Student: What surface does the binder cover on this target, a transcription regulator PadR N-terminal domain-containing protein from unclassified Chloroflexota?

The target sequence is MTSVYDKDTGEELISPRSFPKLYDKVTRLHKDYLRTLGALPRSWHNYHEWTSQCQAMGIKTHHGTPPERLSPTMIYGVFECRGYIEVRKEEKTNLNLYRLTDKGKGYLDGLLSQD

The starting minibinder is SYAKRIAELFILTSEAFKQPDRPNGKIKARKILKEVDNLYKEVKPVAKNDEDYFYAGELDFLTDNLKTFIEEQ

Predicted structure:
Amino acid sequence: MTSVYDKDTGEELISPRSFPKLYDKVTRLHKDYLRTLGALPRSWHNYHEWTSQCQAMGIKTHHGTPPERLSPTMIYGVFECRGYIEVRKEEKTNLNLYRLTDKGKGYLDGLLSQD
Amino acid sequence: SYAKRIAELFILTSEAFKQPDRPNGKIKARKILKEVDNLYKEVKPVAKNDEDYFYAGELDFLTDNLKTFIEEQ
């Protein structure tokens, strides 16, 4: 589970467990982000590859620009905790890698049937 | 710091979402959204490194949740 820490004090400032209402929904934009990961090969991707795919698919934040970095709070508090993605760290780069799971694929397929 | 200001906005957002009176929660959420937007405008133009983009990303997350909450029936 990922938290936001104050760099000067080490104090945990944001914890997914502290804000359950923020994590009880999958928003339209969250679905768009998951769809972009689903459009990539079913392999491991870093955040650059994921955000580049968002740009290629025309996905924009509510500020009208493509995302440059995806929120760790969203990644862990919305996607990983629901089993839609897996996360692991690549030791060489110290970057997280993300992969859509079969459950995540099933979720996306269910959304298409609702159109 | 940006981290602390963002954490405070998360707390306020959670409190707005917990309001049993839905219209009052939406009024609070709209005020919080203005503050989130102001902070985003402060952070995004000067973003240089992974930390700055991390802060912008967390503000994008809050914006999305706040707008979703406001637009619900």
């Amino acid at each position: 589970m990922t938290s936001v820490y104050d760099k000067d004090t080490g104090e945990e400032l944001i914890s997914p467990r502290s804000f359950p209402k923020l994590y009880d929904k999958v928003t339209r934009l969250h679905k768009d982000y998951l769809r972009t990961l689903g459009a990539l090969p079913r392999s491991w991707h870093n955040y650059h590859e994921w955000t580049s795919q968002c740009q290629a698919m025309g996905i924009k934040t509510h500020h009208g620009t493509p995302p440059e970095r995806l929120s760790p709070t969203m990644i862990y508090g919305v996607f990983e905790c629901r089993g839609y993605i897996e996360v692991r760290k690549e030791e060489k780069t110290n970057l997280n890698l993300y992969r859509l799971t079969d459950k995540g694929k099933g979720y996306l397929d269910g959304l298409l049937s609702q159109d | 710091s940006y981290a602390k200001r963002i954490a405070e906005l998360f707390i306020l957002t959670s409190e707005a979402f917990k309001q049993p009176d839905r219209p009052n929660g939406k009024i609070k959420a709209r005020k919080i959204l203005k503050e989130v937007d102001n902070l985003y405008k402060e952070v995004k133009p000067v973003a240089k490194n992974d930390e700055d983009y991390f802060y912008a990303g967390e503000l994008d997350f809050l914006t999305d949740n706040l707008k979703t909450f406001i637009e619900e029936q």

Tutor: It covers a patchwork of loops and helices. The binder's first helix meets hydrophobic target residues, including Ile14, Phe19 and Leu22. Its third helix runs past the target's Ser71 and Thr73 toward Thr27, His30 and His62. All structures and binding effects here are computed, not measured.

Student: The first step makes Y53W, D60H and F61M in the third helix. What happens?

Tutor: The variant is predicted to bind far worse, so the start remains our working design. Binder Tyr53 originally touches target Glu68, Asp60 hydrogen-bonds to target His63, and Phe61 nestles among target Tyr23, Met74 and Val78. No reliable arrangement emerges afterward, so the cause is unclear.

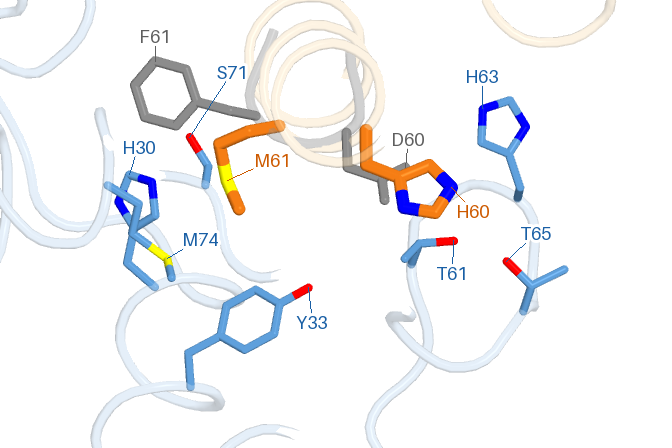
F61M and D60H near target His63 and Met74, with old side chains gray, new ones orange and target residues blue. Only one of the repeated predictions is pictured each time, with dashes for its possible hydrogen bonds; the description keeps to bonds found in a majority of the models.

Student: What about Y40N with F61L?

Tutor: The pair is far inferior by the score and is dropped. It removes two aromatic rings, including binder Tyr40, which reaches from the second helix to target His63. The model cannot place this variant confidently, and neither substitution can be singled out.

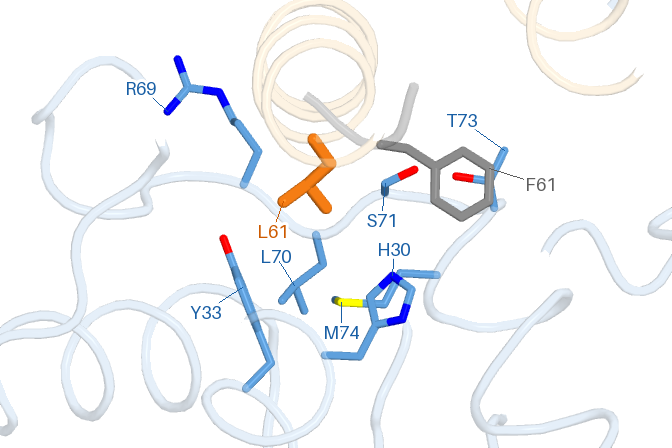
F61L beside target His30, Thr73 and Met74.

Student: And A3G, E58Q and D64F?

Tutor: That design is much less likely to bind, by the model, and is discarded. Binder Glu58 hydrogen-bonds to target Ser71 and Thr73, and Asp64 to target Thr27, His30 and His62. The variant sits differently, with Gln58 merely touching target Pro72 and Phe64 finding no lasting partner; position 3 is peripheral either way. Losing both acidic anchors may explain the shift.

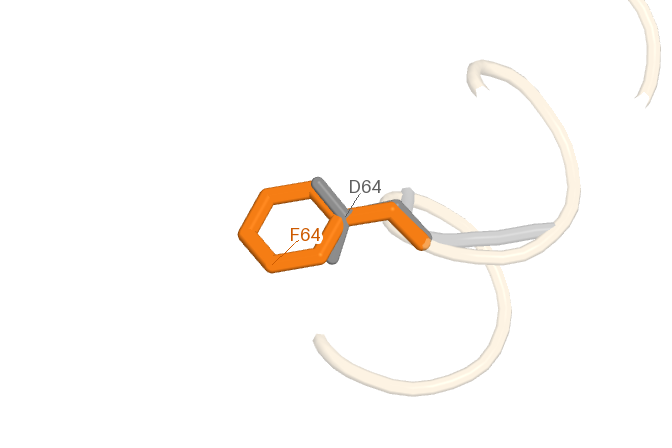
D64F, with the old binder laid onto the new pose and no target residue close enough to draw.

Student: How do F54D and D60M fare?

Tutor: They are predicted to be very harmful and are not kept. Binder position 54 trades packing on target Val4 and Pro72 for a salt bridge with target Arg69. Met60 still touches target Thr61 but loses the hydrogen bond to His63. The new charge pair apparently cannot cover those losses.

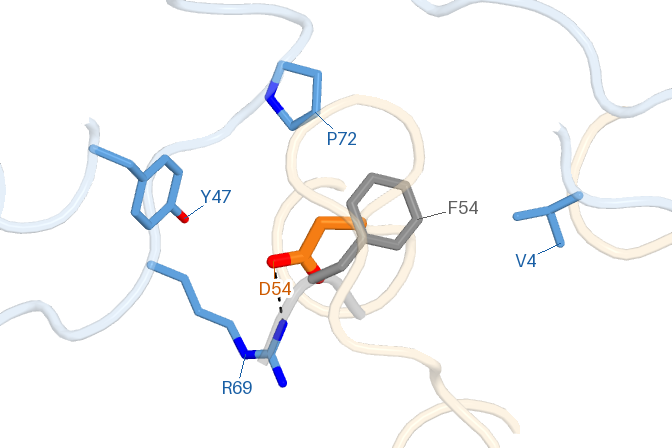
F54D among target Val4, Arg69 and Pro72.

Student: What follows from I11P, F17Y and E72K?

Tutor: Predicted binding is far worse, with no dependable pose, so we leave them. Proline could disrupt the first helix, and tyrosine adds a hydroxyl near greasy target Leu22. Lysine replaces the binder's Glu72, a loop residue paired with target Lys25, inviting repulsion.

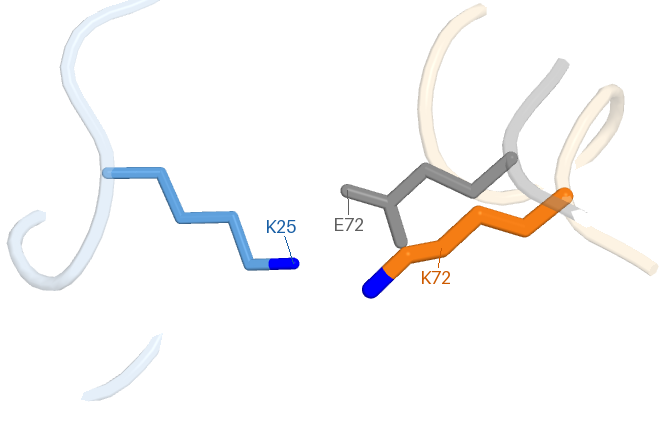
E72K near target Lys25.

Student: Suppose the step is A7M, K44R and D50E?

Tutor: Those are predicted to be harmless, but with no clear gain the working design stands. Binder Met7 touches target Ile14 and Phe19, where alanine touches Leu13 and Ile14. Arg44 preserves the salt bridge to target Glu68, and the longer Glu50 forms one with target Arg69. Extra contacts need not improve a design.

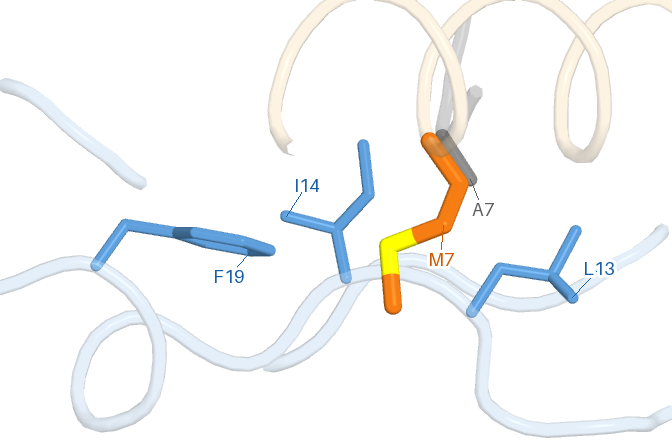
A7M beside target Leu13, Ile14 and Phe19.

Student: What do K4N and N65I do?

Tutor: This variant is predicted to bind better and becomes the working design. Binder position 4, in the first helix, only grazes the target either way. In the third helix, Ile65 rests against target Tyr23, where asparagine makes little contact. That packing plausibly helps, although binder Thr13 leaves target Leu22 and neither substitution is tested alone.

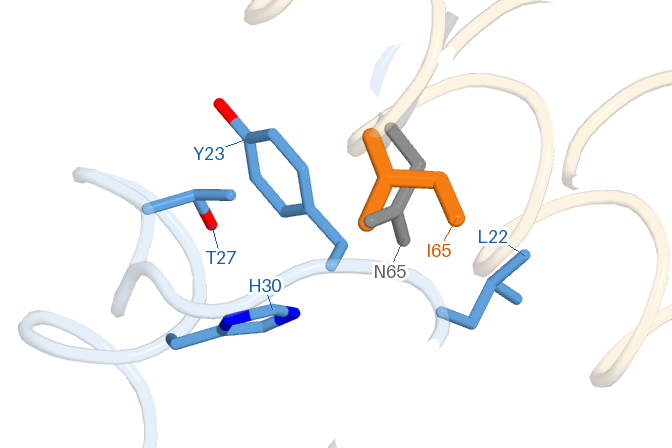
N65I near target Leu22, Tyr23 and His30.

Student: How about F10A with E58P?

Tutor: By the score, that is greatly inferior and goes no further. Alanine removes the binder ring lying against target Ile14, Phe19 and Thr73. Proline removes Glu58's hydrogen bonds and may bend the third helix. Either could explain why no convincing complex emerges.

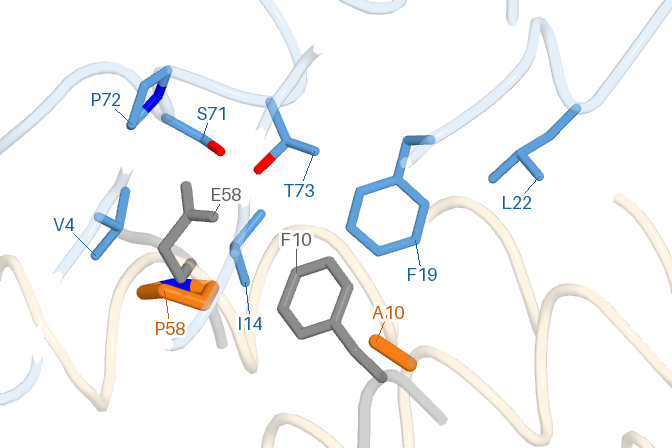
E58P and F10A near target Phe19, Ser71 and Thr73.

Student: And A7H, E51I and E72Q?

Tutor: They are predicted to be harmful and are set aside. Binder positions 7 and 51 lose their contacts with target Leu13, Ile14 and Lys7. Neutral Gln72 gives up the salt bridge to target Lys25 and a hydrogen bond to target Tyr23. Several losses at the edges may add up.

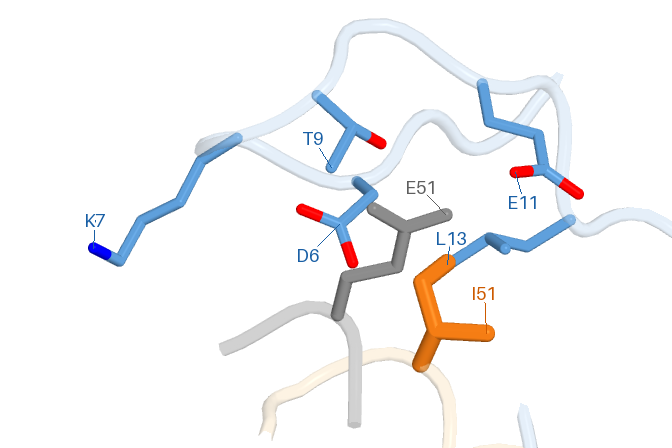
E51I near target Asp6 and Lys7.

Student: What comes of I11S and E51Q?

Tutor: The design is about equally likely to bind, by the model, and we keep the previous one. Binder position 11 has no persistent contact either way, while Gln51 only brushes target Lys7. Glu51's charge therefore seems dispensable.

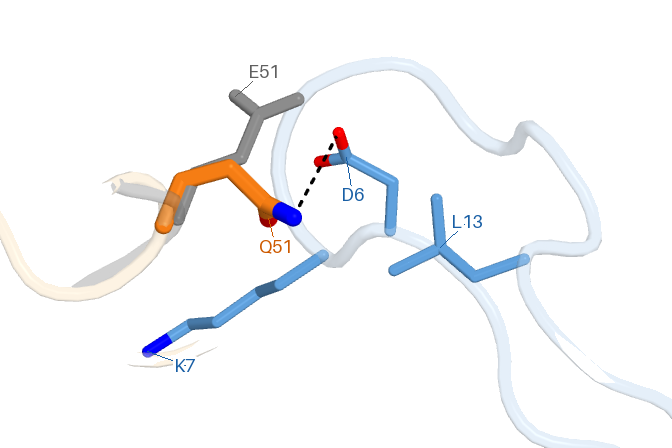
E51Q near target Asp6, Lys7 and Leu13.

Student: What about K67S and E72R?

Tutor: The pair is predicted to bind worse and is rejected. Short binder Ser67 hardly reaches target His62, which lysine lies against. Arg72 still touches target Lys25, but probably brings repulsion where there was a salt bridge.

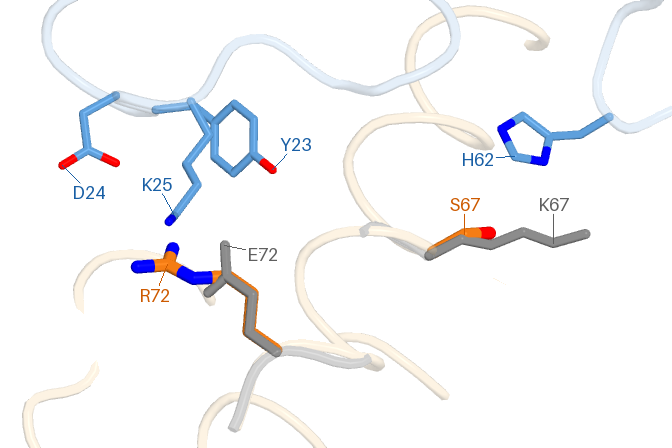
E72R and K67S near target Lys25 and His62.

Student: Then K44L, E58T and D64A?

Tutor: These are predicted to be severely harmful, so the working design is unchanged. Binder Leu44 loses the salt bridge to target Glu68. Thr58 retains a hydrogen bond to target Thr73 but none to Ser71. Ala64 still touches target Thr27 and His62 without aspartate's hydrogen bonds, suggesting that occupying this polar site is not enough.

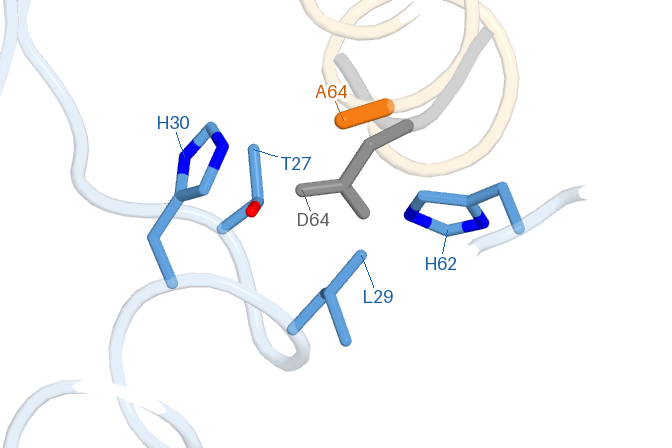
D64A among target Thr27, Leu29, His30 and His62.

Student: Where do E58K and E72I lead?

Tutor: To a design far less likely to bind, by the model, with no trustworthy placement; it is dropped. Lysine at binder position 58 cannot accept hydrogen bonds from target Ser71 and Thr73, and isoleucine at 72 cannot pair with target Lys25.

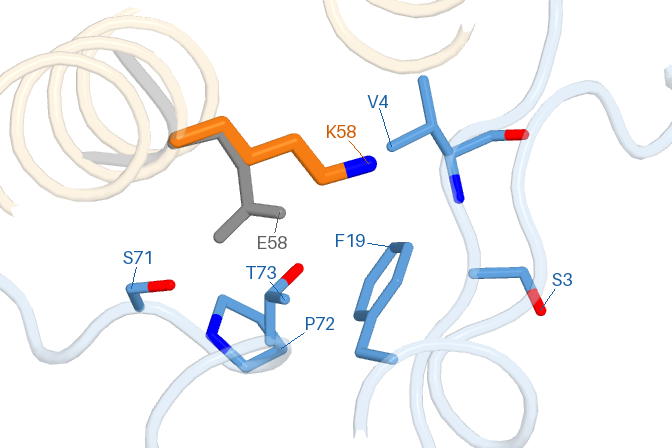
E58K near target Ser71 and Thr73, with the variant laid onto the earlier design's pose.

Student: And F61L with E72I?

Tutor: It is inferior by the score and is not adopted. Binder Leu61 keeps much of the ring's packing, exchanging target Val78 for Phe19, while Ile72 loses touch with the target. Since the previous step shares E72I and fares much worse, E58K looks more damaging than F61L.

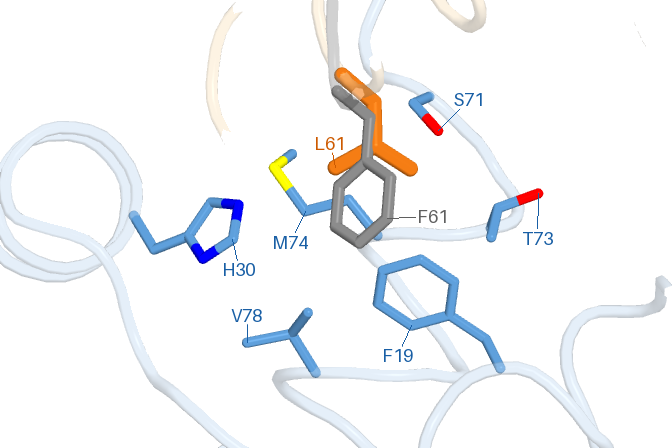
F61L among target Phe19, Thr73, Met74 and Val78.

Student: What happens with F54Y, G57A and I65R?

Tutor: The trio is predicted to be helpful and enters the working design. Binder Tyr54 keeps target Pro72 and adds Arg69, while Ala57, which also suits a helix better than glycine, fits against target Arg69 and Ser71. Arg65 exchanges packing on target Tyr23 for a salt bridge with Asp24 and hydrogen bonds to the backbone of target Lys21 and Leu22. Its long, positive side chain seems well matched there, but the credit belongs to the group.

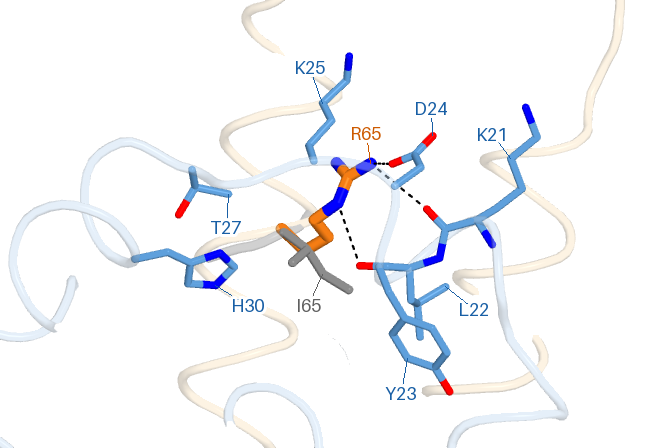
I65R beside target Lys21, Leu22, Asp24 and Lys25.

Student: How do Y40E, E58R and R65F compare?

Tutor: Predicted binding is much worse, no pose is reliable, and they are discarded. They remove the binder ring against target His63, the acid facing target Ser71 and Thr73, and the arginine paired with target Asp24. Their separate effects are unknown.

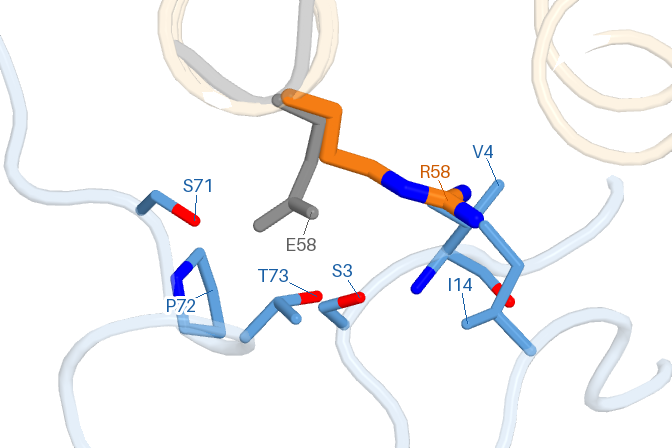
E58R near target Ser71, Pro72 and Thr73, with the variant laid onto the earlier design's pose.

Student: And N4M, F61S and E72D?

Tutor: They are about level by the score, so the working design stays. Binder Met4 remains peripheral, and Asp72 preserves the salt bridge to target Lys25. Ser61 surrenders nearly all the ring's packing, including that on target Met74 and Val78. The contacts do not explain this tolerance, but phenylalanine is evidently optional in this variant.

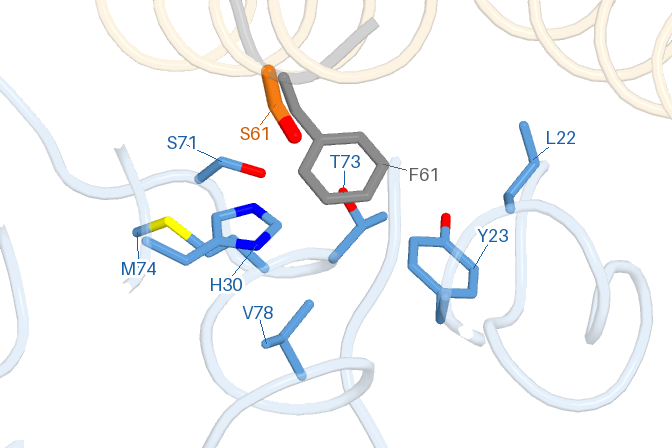
F61S near target Thr73, Met74 and Val78.

Student: Which design is best overall?

Tutor: The one carrying K4N, F54Y, G57A and N65R relative to the start. It is predicted to bind far better, with a confidently modelled interface.

Its sequence is SYANRIAELFILTSEAFKQPDRPNGKIKARKILKEVDNLYKEVKPVAKNDEDYYYAAELDFLTDRLKTFIEEQ

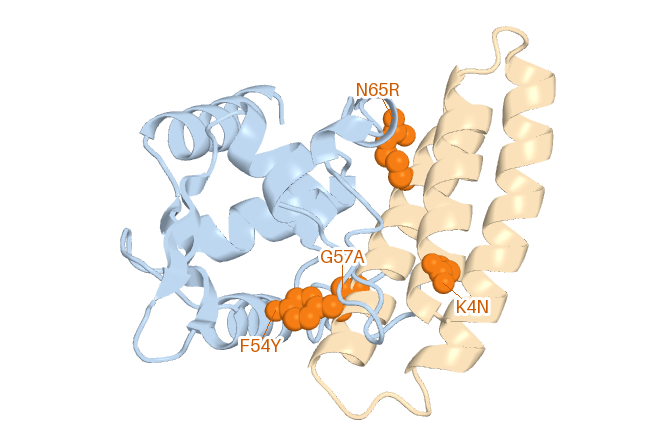
The final complex, with the target pale blue, the binder pale orange and side chains differing from the start as orange spheres.

Student: So what does this target want from a binder?

Tutor: The predictions favor a third helix with acidic hydrogen-bond acceptors: Glu58 for target Ser71 and Thr73, Asp60 for target His63, and Asp64 for target Thr27, His30 and His62. Every variant changing one of these fares far worse, though always with other substitutions present.

They also favor an acid at binder position 72 facing target Lys25, arginine at 65 facing target Asp24, and tyrosine at 54 with alanine at 57 against target Arg69. The best design retains binder Phe10 on the hydrophobic patch around target Phe19, Tyr40 against target His63, and a positive residue at 44 for target Glu68. Binder positions 4, 11 and 51 allow some variety, as does 61 in the final setting despite its extensive packing.

The predictions argue against replacing the acidic anchors, putting a positive charge at 72 beside target Lys25, or introducing proline into the contacting helices.